# Mutations in a nanobody designed against the Tn916 excisionase

The target is the excisionase of transposon Tn916 from Eubacteriales, a DNA-binding protein that helps the transposon leave its host chromosome. The site combines a helical face rich in lysine and arginine, an adjoining strand and polar loops. All structures here are computational models, and the binding outcomes are predicted from them rather than measured.

Target sequence: MTYPKKVMSLKELAEYTGLPKKYFIEAYRSQDNNFAWKMNPGASNSKIMFDTEEFDAWRLRKLKAEVSAMRRRGCGVA

Starting nanobody: QVQLAETGGGLVQPGGARTLSCAASESSDSIADMGWYRQAPGKPRELVAEIIRSGRAYYGDSLKGRFTISRDNAANTVNLQMNNLAPEDTALYYCNADVLLEDGNYNYWGQGTQVTVSS

The predicted pose of the binder on its target:
Amino acid sequence: MTYPKKVMSLKELAEYTGLPKKYFIEAYRSQDNNFAWKMNPGASNSKIMFDTEEFDAWRLRKLKAEVSAMRRRGCGVA
Amino acid sequence: QVQLAETGGGLVQPGGARTLSCAASESSDSIADMGWYRQAPGKPRELVAEIIRSGRAYYGDSLKGRFTISRDNAANTVNLQMNNLAPEDTALYYCNADVLLEDGNYNYWGQGTQVTVSS
Repeated sequence: MTYPKKVMSLKELAEYTGLPKKYFIEAYRSQDNNFAWKMNPGASNSKIMFDTEEFDAWRLRKLKAEVSAMRRRGCGVA
Repeated sequence: QVQLAETGGGLVQPGGARTLSCAASESSDSIADMGWYRQAPGKPRELVAEIIRSGRAYYGDSLKGRFTISRDNAANTVNLQMNNLAPEDTALYYCNADVLLEDGNYNYWGQGTQVTVSS
């Protein structure tokens, strides 16, 4: 997916992609999160920022894993 | 609802070390960040350290290098290793858990554990 900026907030990403905020919240909480951080750590309302190149790479790896799992079960996904 | 239990406070000599520990009552994948804050008498509460589930840590400006935060996601615990303690570190130390939801952040706090550095 092509993003308009190298760094985008969680809110900007939800608006741009149309995906639910929950999706980006779960990405931030993932144990392999190397792409998202708080803009102002320690603040109760800090924005969460995403490196869009690293985030897209993470999404692709996750998608490839899901497709591989489906093929092992014989789902026949082309 | 998350309940947090701190341990490890007490009296320590200047230059000494201490490890604080905090455990959440239930394992929950909705807990995003865990951390430590402190409040000295007559001062506002301030960030000491915060750590996210992937292990990235953030420290208060004046604390870098002396304090180390670590987290065990399976045990839902967070630890603060404090080295080279000074009287200025005397404070009530609070554990914090940040639950991140679509409608905002919800913070849960422990009762606090006192660290006293005698001069």

Residues are numbered sequentially along each chain, without an antibody numbering scheme. Initially, the binder's CDR1 lies against target Tyr28 and Arg29, CDR2 reaches the Gln31–Asn33 loop, and CDR3 runs along the helix near Ile25. Binder Asp33, Glu50 and Asp98 form salt bridges with target Lys38. Each trial is compared with the current lead, at first the starting design.

## Trial 1: I31Y

Predicted affinity is severely compromised by I31Y. Binder Ile31, in CDR1, has no steady target contact, yet the tyrosine variant cannot be placed reliably. Lost contacts do not explain this; the larger ring may disturb the loop's shape.

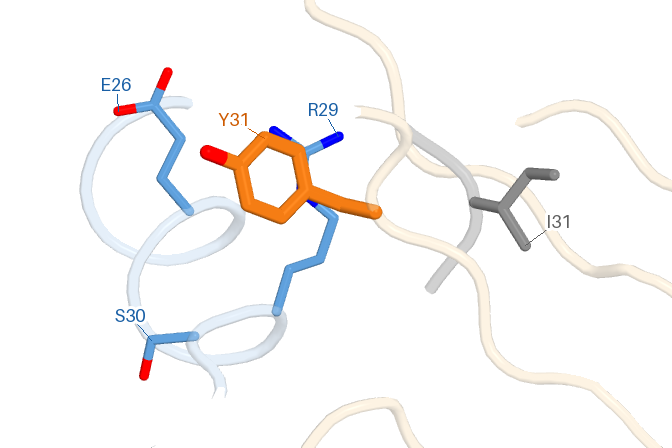
I31Y laid onto the earlier pose near target Glu26, Arg29 and Ser30, with the old side chain gray, the new one orange and target residues blue. In every panel, a dashed line is a polar contact in that particular model; the text counts only contacts that most of the models share.

## Trial 2: R56L

With R56L, predicted binding is about equal to the current lead's. The CDR2 arginine only grazes target Asn34, Ala36 and Trp37. Leucine stays lightly against Trp37, and binder Ile52 gains contact with target Tyr28. The charge appears dispensable, but the mutation is not kept.

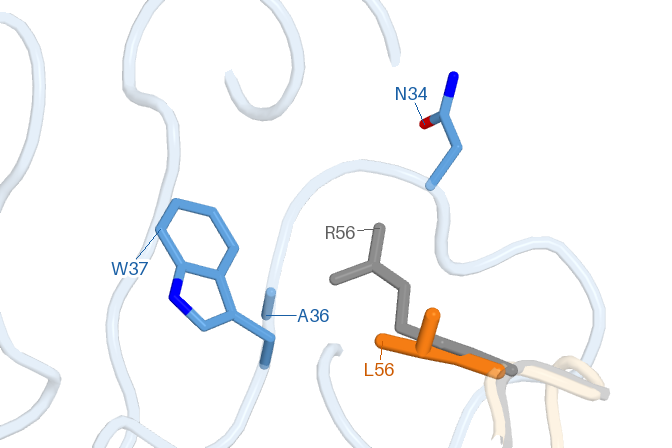
R56L beside target Asn34, Ala36 and Trp37.

## Trial 3: N107H

For N107H, the computed verdict is a gain. In CDR3, asparagine only brushes target Ser44, whereas histidine rests against it and hydrogen-bonds to its backbone. A polar ring plausibly suits this loop by offering both surface and a bonding partner. The variant becomes the current lead.

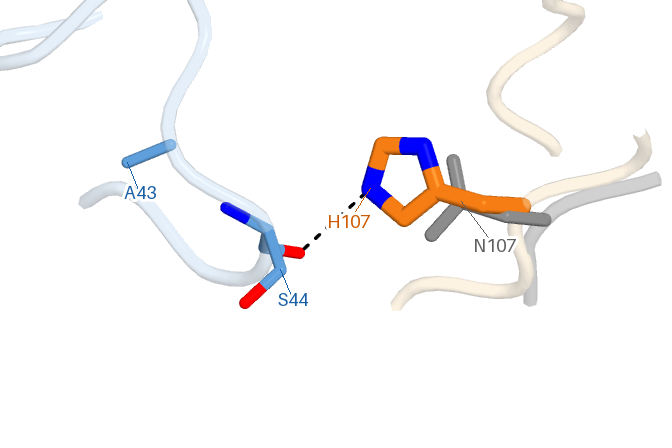
N107H beside target Ala43 and Ser44.

## Trial 4: S30G

S30G maintains the expected affinity. Serine and glycine at this CDR1 position both make only marginal contact with target Arg29, so the hydroxyl seems to contribute little. Serine stays.

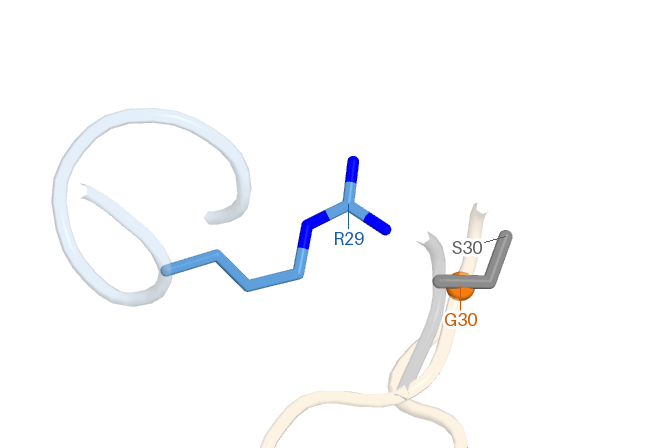
S30G beside target Arg29.

## Trial 5: S54N

Modelled affinity falls sharply with S54N. Binder Ser54, in CDR2, nestles against target Gln31 and Asn33 and hydrogen-bonds to the Asn33 backbone. Asparagine keeps that bond and the Gln31 contact but loses the packing against Asn33, suggesting that the larger amide fits poorly.

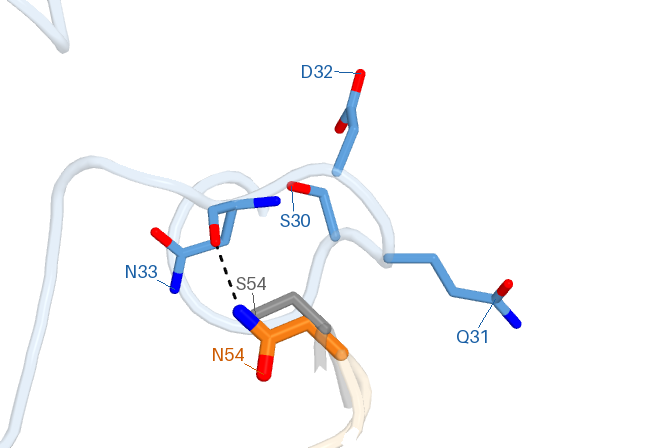
S54N beside the target loop from Ser30 to Asn33.

## Trial 6: D98W

With D98W, predicted binding comes out stronger. This CDR3 position gives up its salt bridge to target Lys38, and the indole instead lies against Tyr28, Lys38 and Ile48. Burying nonpolar surface probably outweighs the lost ion pair, especially as binder Asp33 and Glu50 still engage the lysine.

Elsewhere, binder Glu50 and Ser54 gain contacts with target Pro41 and Asp32, respectively, while Glu50 and Glu102 lose hydrogen bonds to the backbones of target Gly42 and Lys22. The current lead is now N107H/D98W.

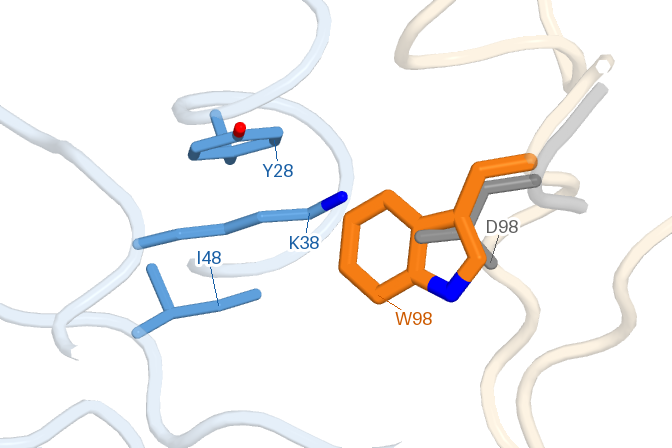
D98W beside target Tyr28, Lys38 and Ile48.

## Trial 7: S54G

The computed verdict on S54G is neutral. Glycine forfeits serine's hydrogen bond and close packing, only skimming target Ser30, Gln31 and Asn33, and binder Arg56 loses a bond to the target's Ala36 backbone. Serine is retained, although its hydrogen bond appears inessential.

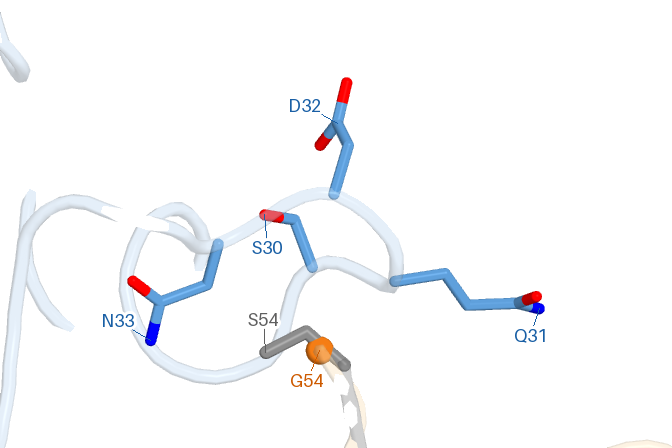
S54G beside target Ser30, Gln31, Asp32 and Asn33.

## Trial 8: L100N

L100N greatly worsens the expected affinity. The CDR3 leucine sits against target Ile25, Tyr28 and Ile48, with its backbone hydrogen-bonded to Arg29. Asparagine yields no dependable model of the complex, probably because a polar amide is costly to bury on this hydrophobic patch.

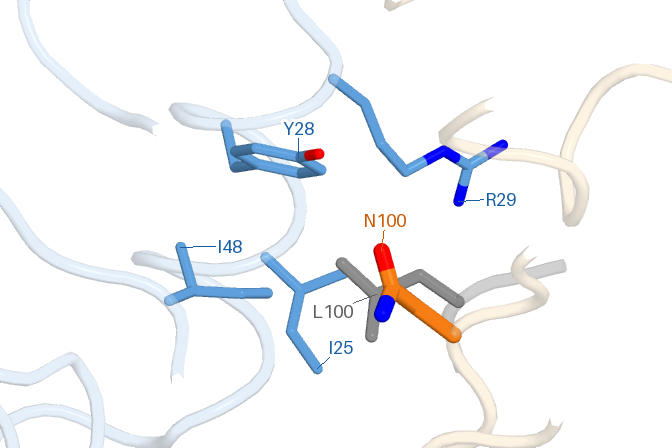
L100N with target Ile25, Tyr28, Arg29 and Ile48.

## Trial 9: D33P

Predicted affinity is heavily compromised by D33P. Binder Asp33, in CDR1, both contacts and hydrogen-bonds to target Tyr28 and forms a salt bridge with Lys38. Proline can supply neither polar interaction and constrains the backbone; the variant's placement is uncertain.

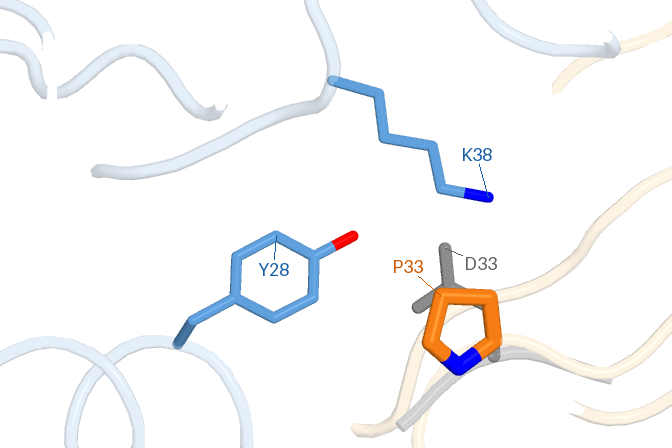
D33P laid onto the earlier pose near target Tyr28 and Lys38.

## Trial 10: S30Y

With S30Y, modelled binding roughly matches the current lead's. Tyrosine, like serine, only grazes target Arg29. Since glycine is also tolerated, this binder position seems peripheral, and it is left unchanged.

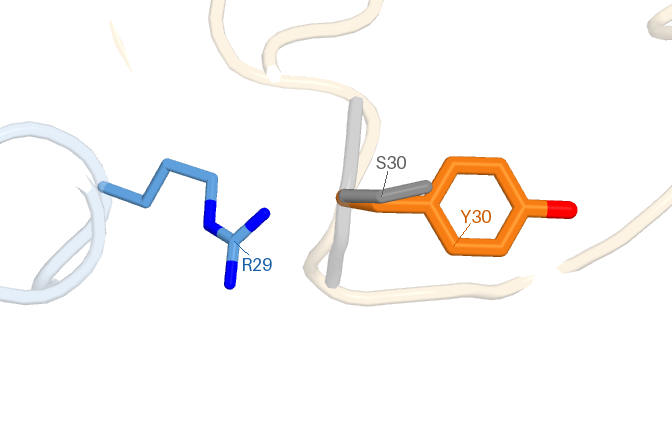
S30Y beside target Arg29.

## Trial 11: S54V

For S54V, the computed verdict is a large loss. Valine preserves contact with target Gln31, Asp32 and Asn33 but lacks serine's hydrogen bond to the Asn33 backbone, which now bonds to binder Arg56. Because glycine also lacks that bond, added bulk is the likelier cause.

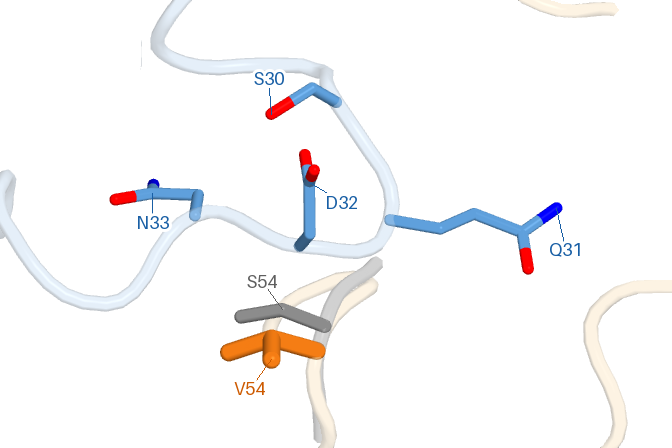
S54V beside the target loop from Ser30 to Asn33.

## Trial 12: S54T

S54T lowers the expected affinity steeply. Threonine touches the same target residues as serine but, despite its hydroxyl, loses the bond to the Asn33 backbone. Its branched shape, shared with valine, may be hard to accommodate.

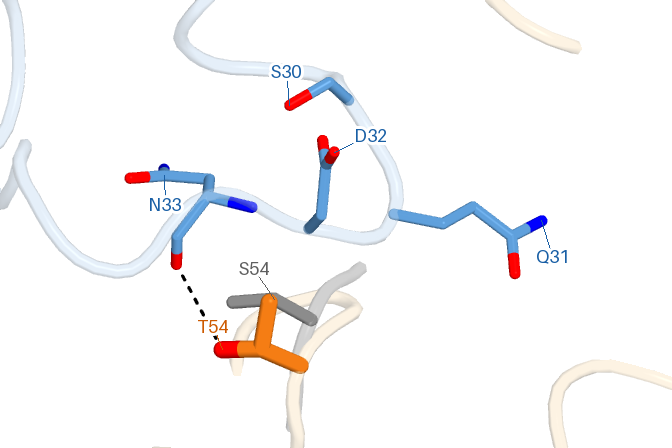
S54T beside target Ser30, Gln31, Asp32 and Asn33.

## Trial 13: D33F

Predicted affinity is badly compromised by D33F, and no reliable binding arrangement emerges. Phenylalanine cannot reproduce aspartate's hydrogen bond to target Tyr28 or salt bridge to Lys38. Together with the proline result, this suggests that the position depends on those polar interactions.

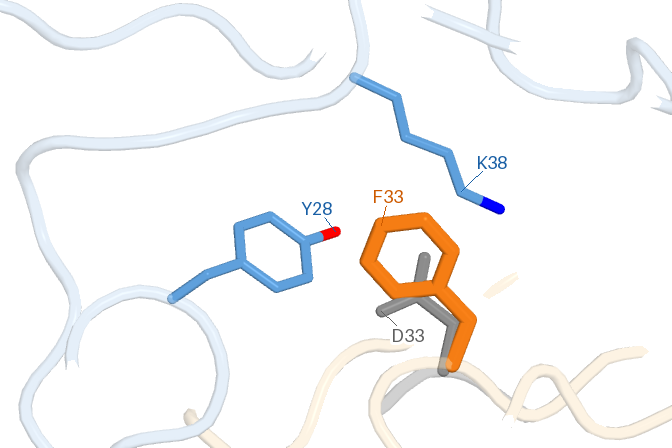
D33F laid onto the earlier pose near target Tyr28 and Lys38.

## Trial 14: E102K

With E102K, predicted binding is weaker than for the current lead. The CDR3 glutamate lies against target Lys22; lysine loses this contact and bonds to Lys21 through its own backbone. Binder Glu50 regains its bond to the target's Gly42 backbone, but repulsion from the target lysines may outweigh it.

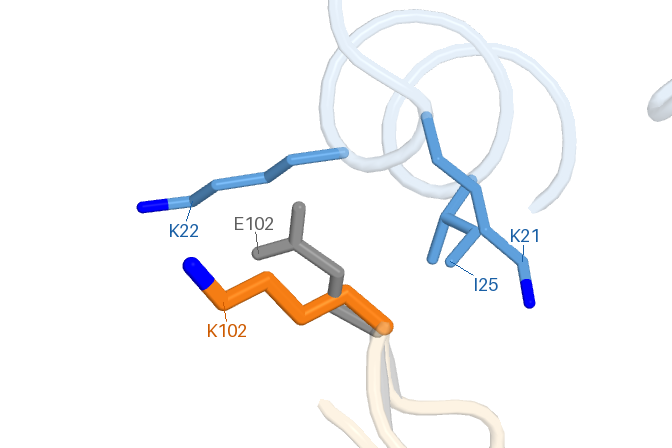
E102K beside target Lys21, Lys22 and Ile25.

## Trial 15: S54N

For S54N, now in the presence of Trp98, the computed verdict is a loss, milder than before. Asparagine keeps the hydrogen bond and packing with target Asn33 but loses Gln31 and Asp32. Again, the larger side chain seems unable to fit the loop as serine does.

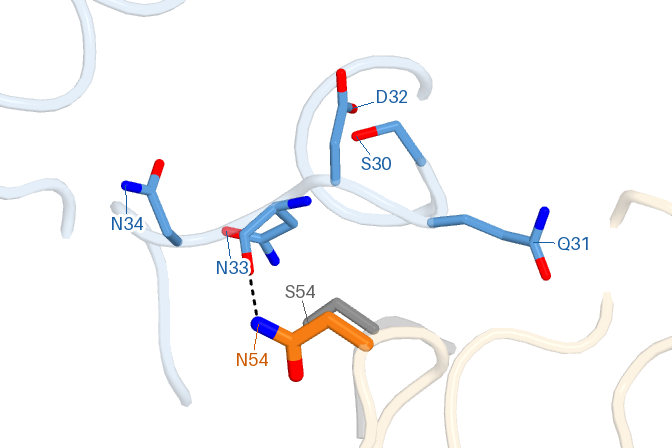
S54N beside the target segment from Ser30 to Asn34.

## Trial 16: L101R

L101R leaves the expected affinity about level. The CDR3 leucine only brushes target Ile25 and Arg29, and arginine retains just the light Ile25 contact. The side chain probably faces mostly solvent, and the mutation is not adopted.

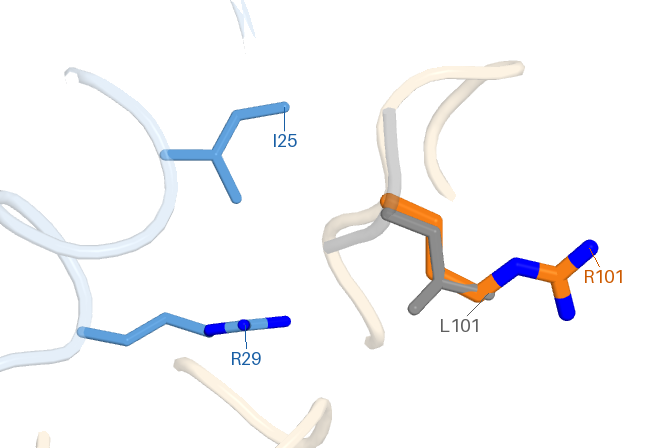
L101R beside target Ile25 and Arg29.

## Trial 17: N105Q

Predicted affinity is improved by N105Q. In CDR3, asparagine only skims target Ser44 and Asn45, while glutamine settles against Asn45 and hydrogen-bonds to the Ser46 backbone. The extra methylene plausibly supplies the necessary reach.

Binder Glu102 also recovers its bond to the target's Lys22 backbone and gains contact with Ile25, while His107 adds a bond to the target's Ala43 backbone. The current lead becomes N107H/D98W/N105Q.

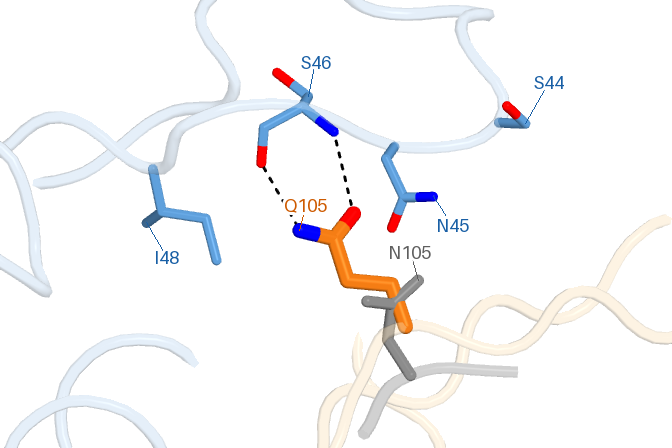
N105Q beside target Ser44, Asn45, Ser46 and Ile48.

## Trial 18: L100N

With L100N on this background, modelled binding is again far weaker. Leucine rests against target Ile25, Tyr28 and Ile48, and the asparagine variant has no trustworthy placement. The added loop contacts apparently cannot replace this hydrophobic anchor.

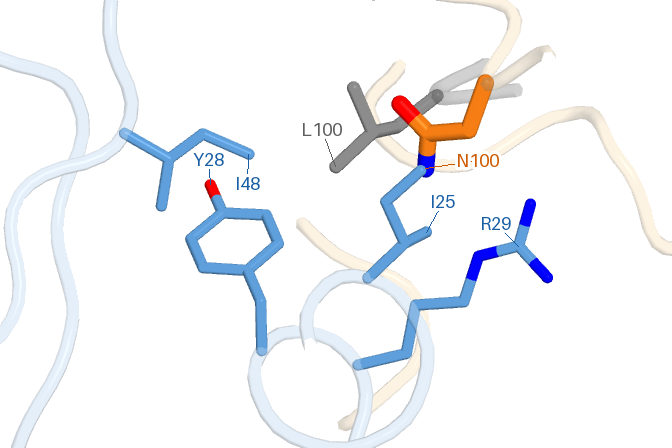
L100N with target Ile25, Tyr28, Arg29 and Ile48.

## The resulting design and the target's preferences

The best design overall carries D98W/N105Q/N107H. Its interface is modelled with confidence, and it is predicted to bind far better than the starting nanobody.

Final sequence: QVQLAETGGGLVQPGGARTLSCAASESSDSIADMGWYRQAPGKPRELVAEIIRSGRAYYGDSLKGRFTISRDNAANTVNLQMNNLAPEDTALYYCNAWVLLEDGQYHYWGQGTQVTVSS

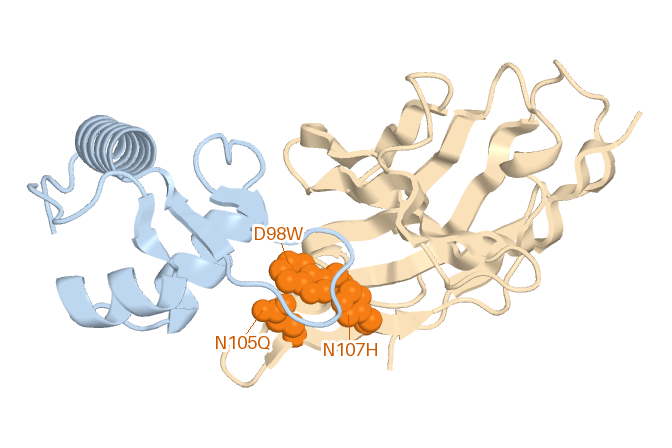
The final complex, with the target pale blue, the binder pale orange and the side chains changed by D98W/N105Q/N107H as orange spheres.

The predictions favor a hydrophobic center, with binder Leu100 and Trp98 covering target Ile25, Tyr28 and Ile48. Beside it, they favor aspartate at binder position 33 to engage target Tyr28 and Lys38, and glutamate over lysine at position 102, near target Lys21 and Lys22. The target's Ala43–Ser46 loop suits polar side chains that reach its backbone, as binder Gln105 and His107 do. Its Gln31–Asn33 loop suits a small residue, serine or glycine, at binder position 54.

Binder positions 30, 56 and 101 tolerate the substitutions tried. The models argue against a polar amide at position 100, nonpolar replacements for Asp33, a positive charge at 102, side chains larger than serine at 54, and tyrosine at 31, even though the original isoleucine makes no steady contact with the target.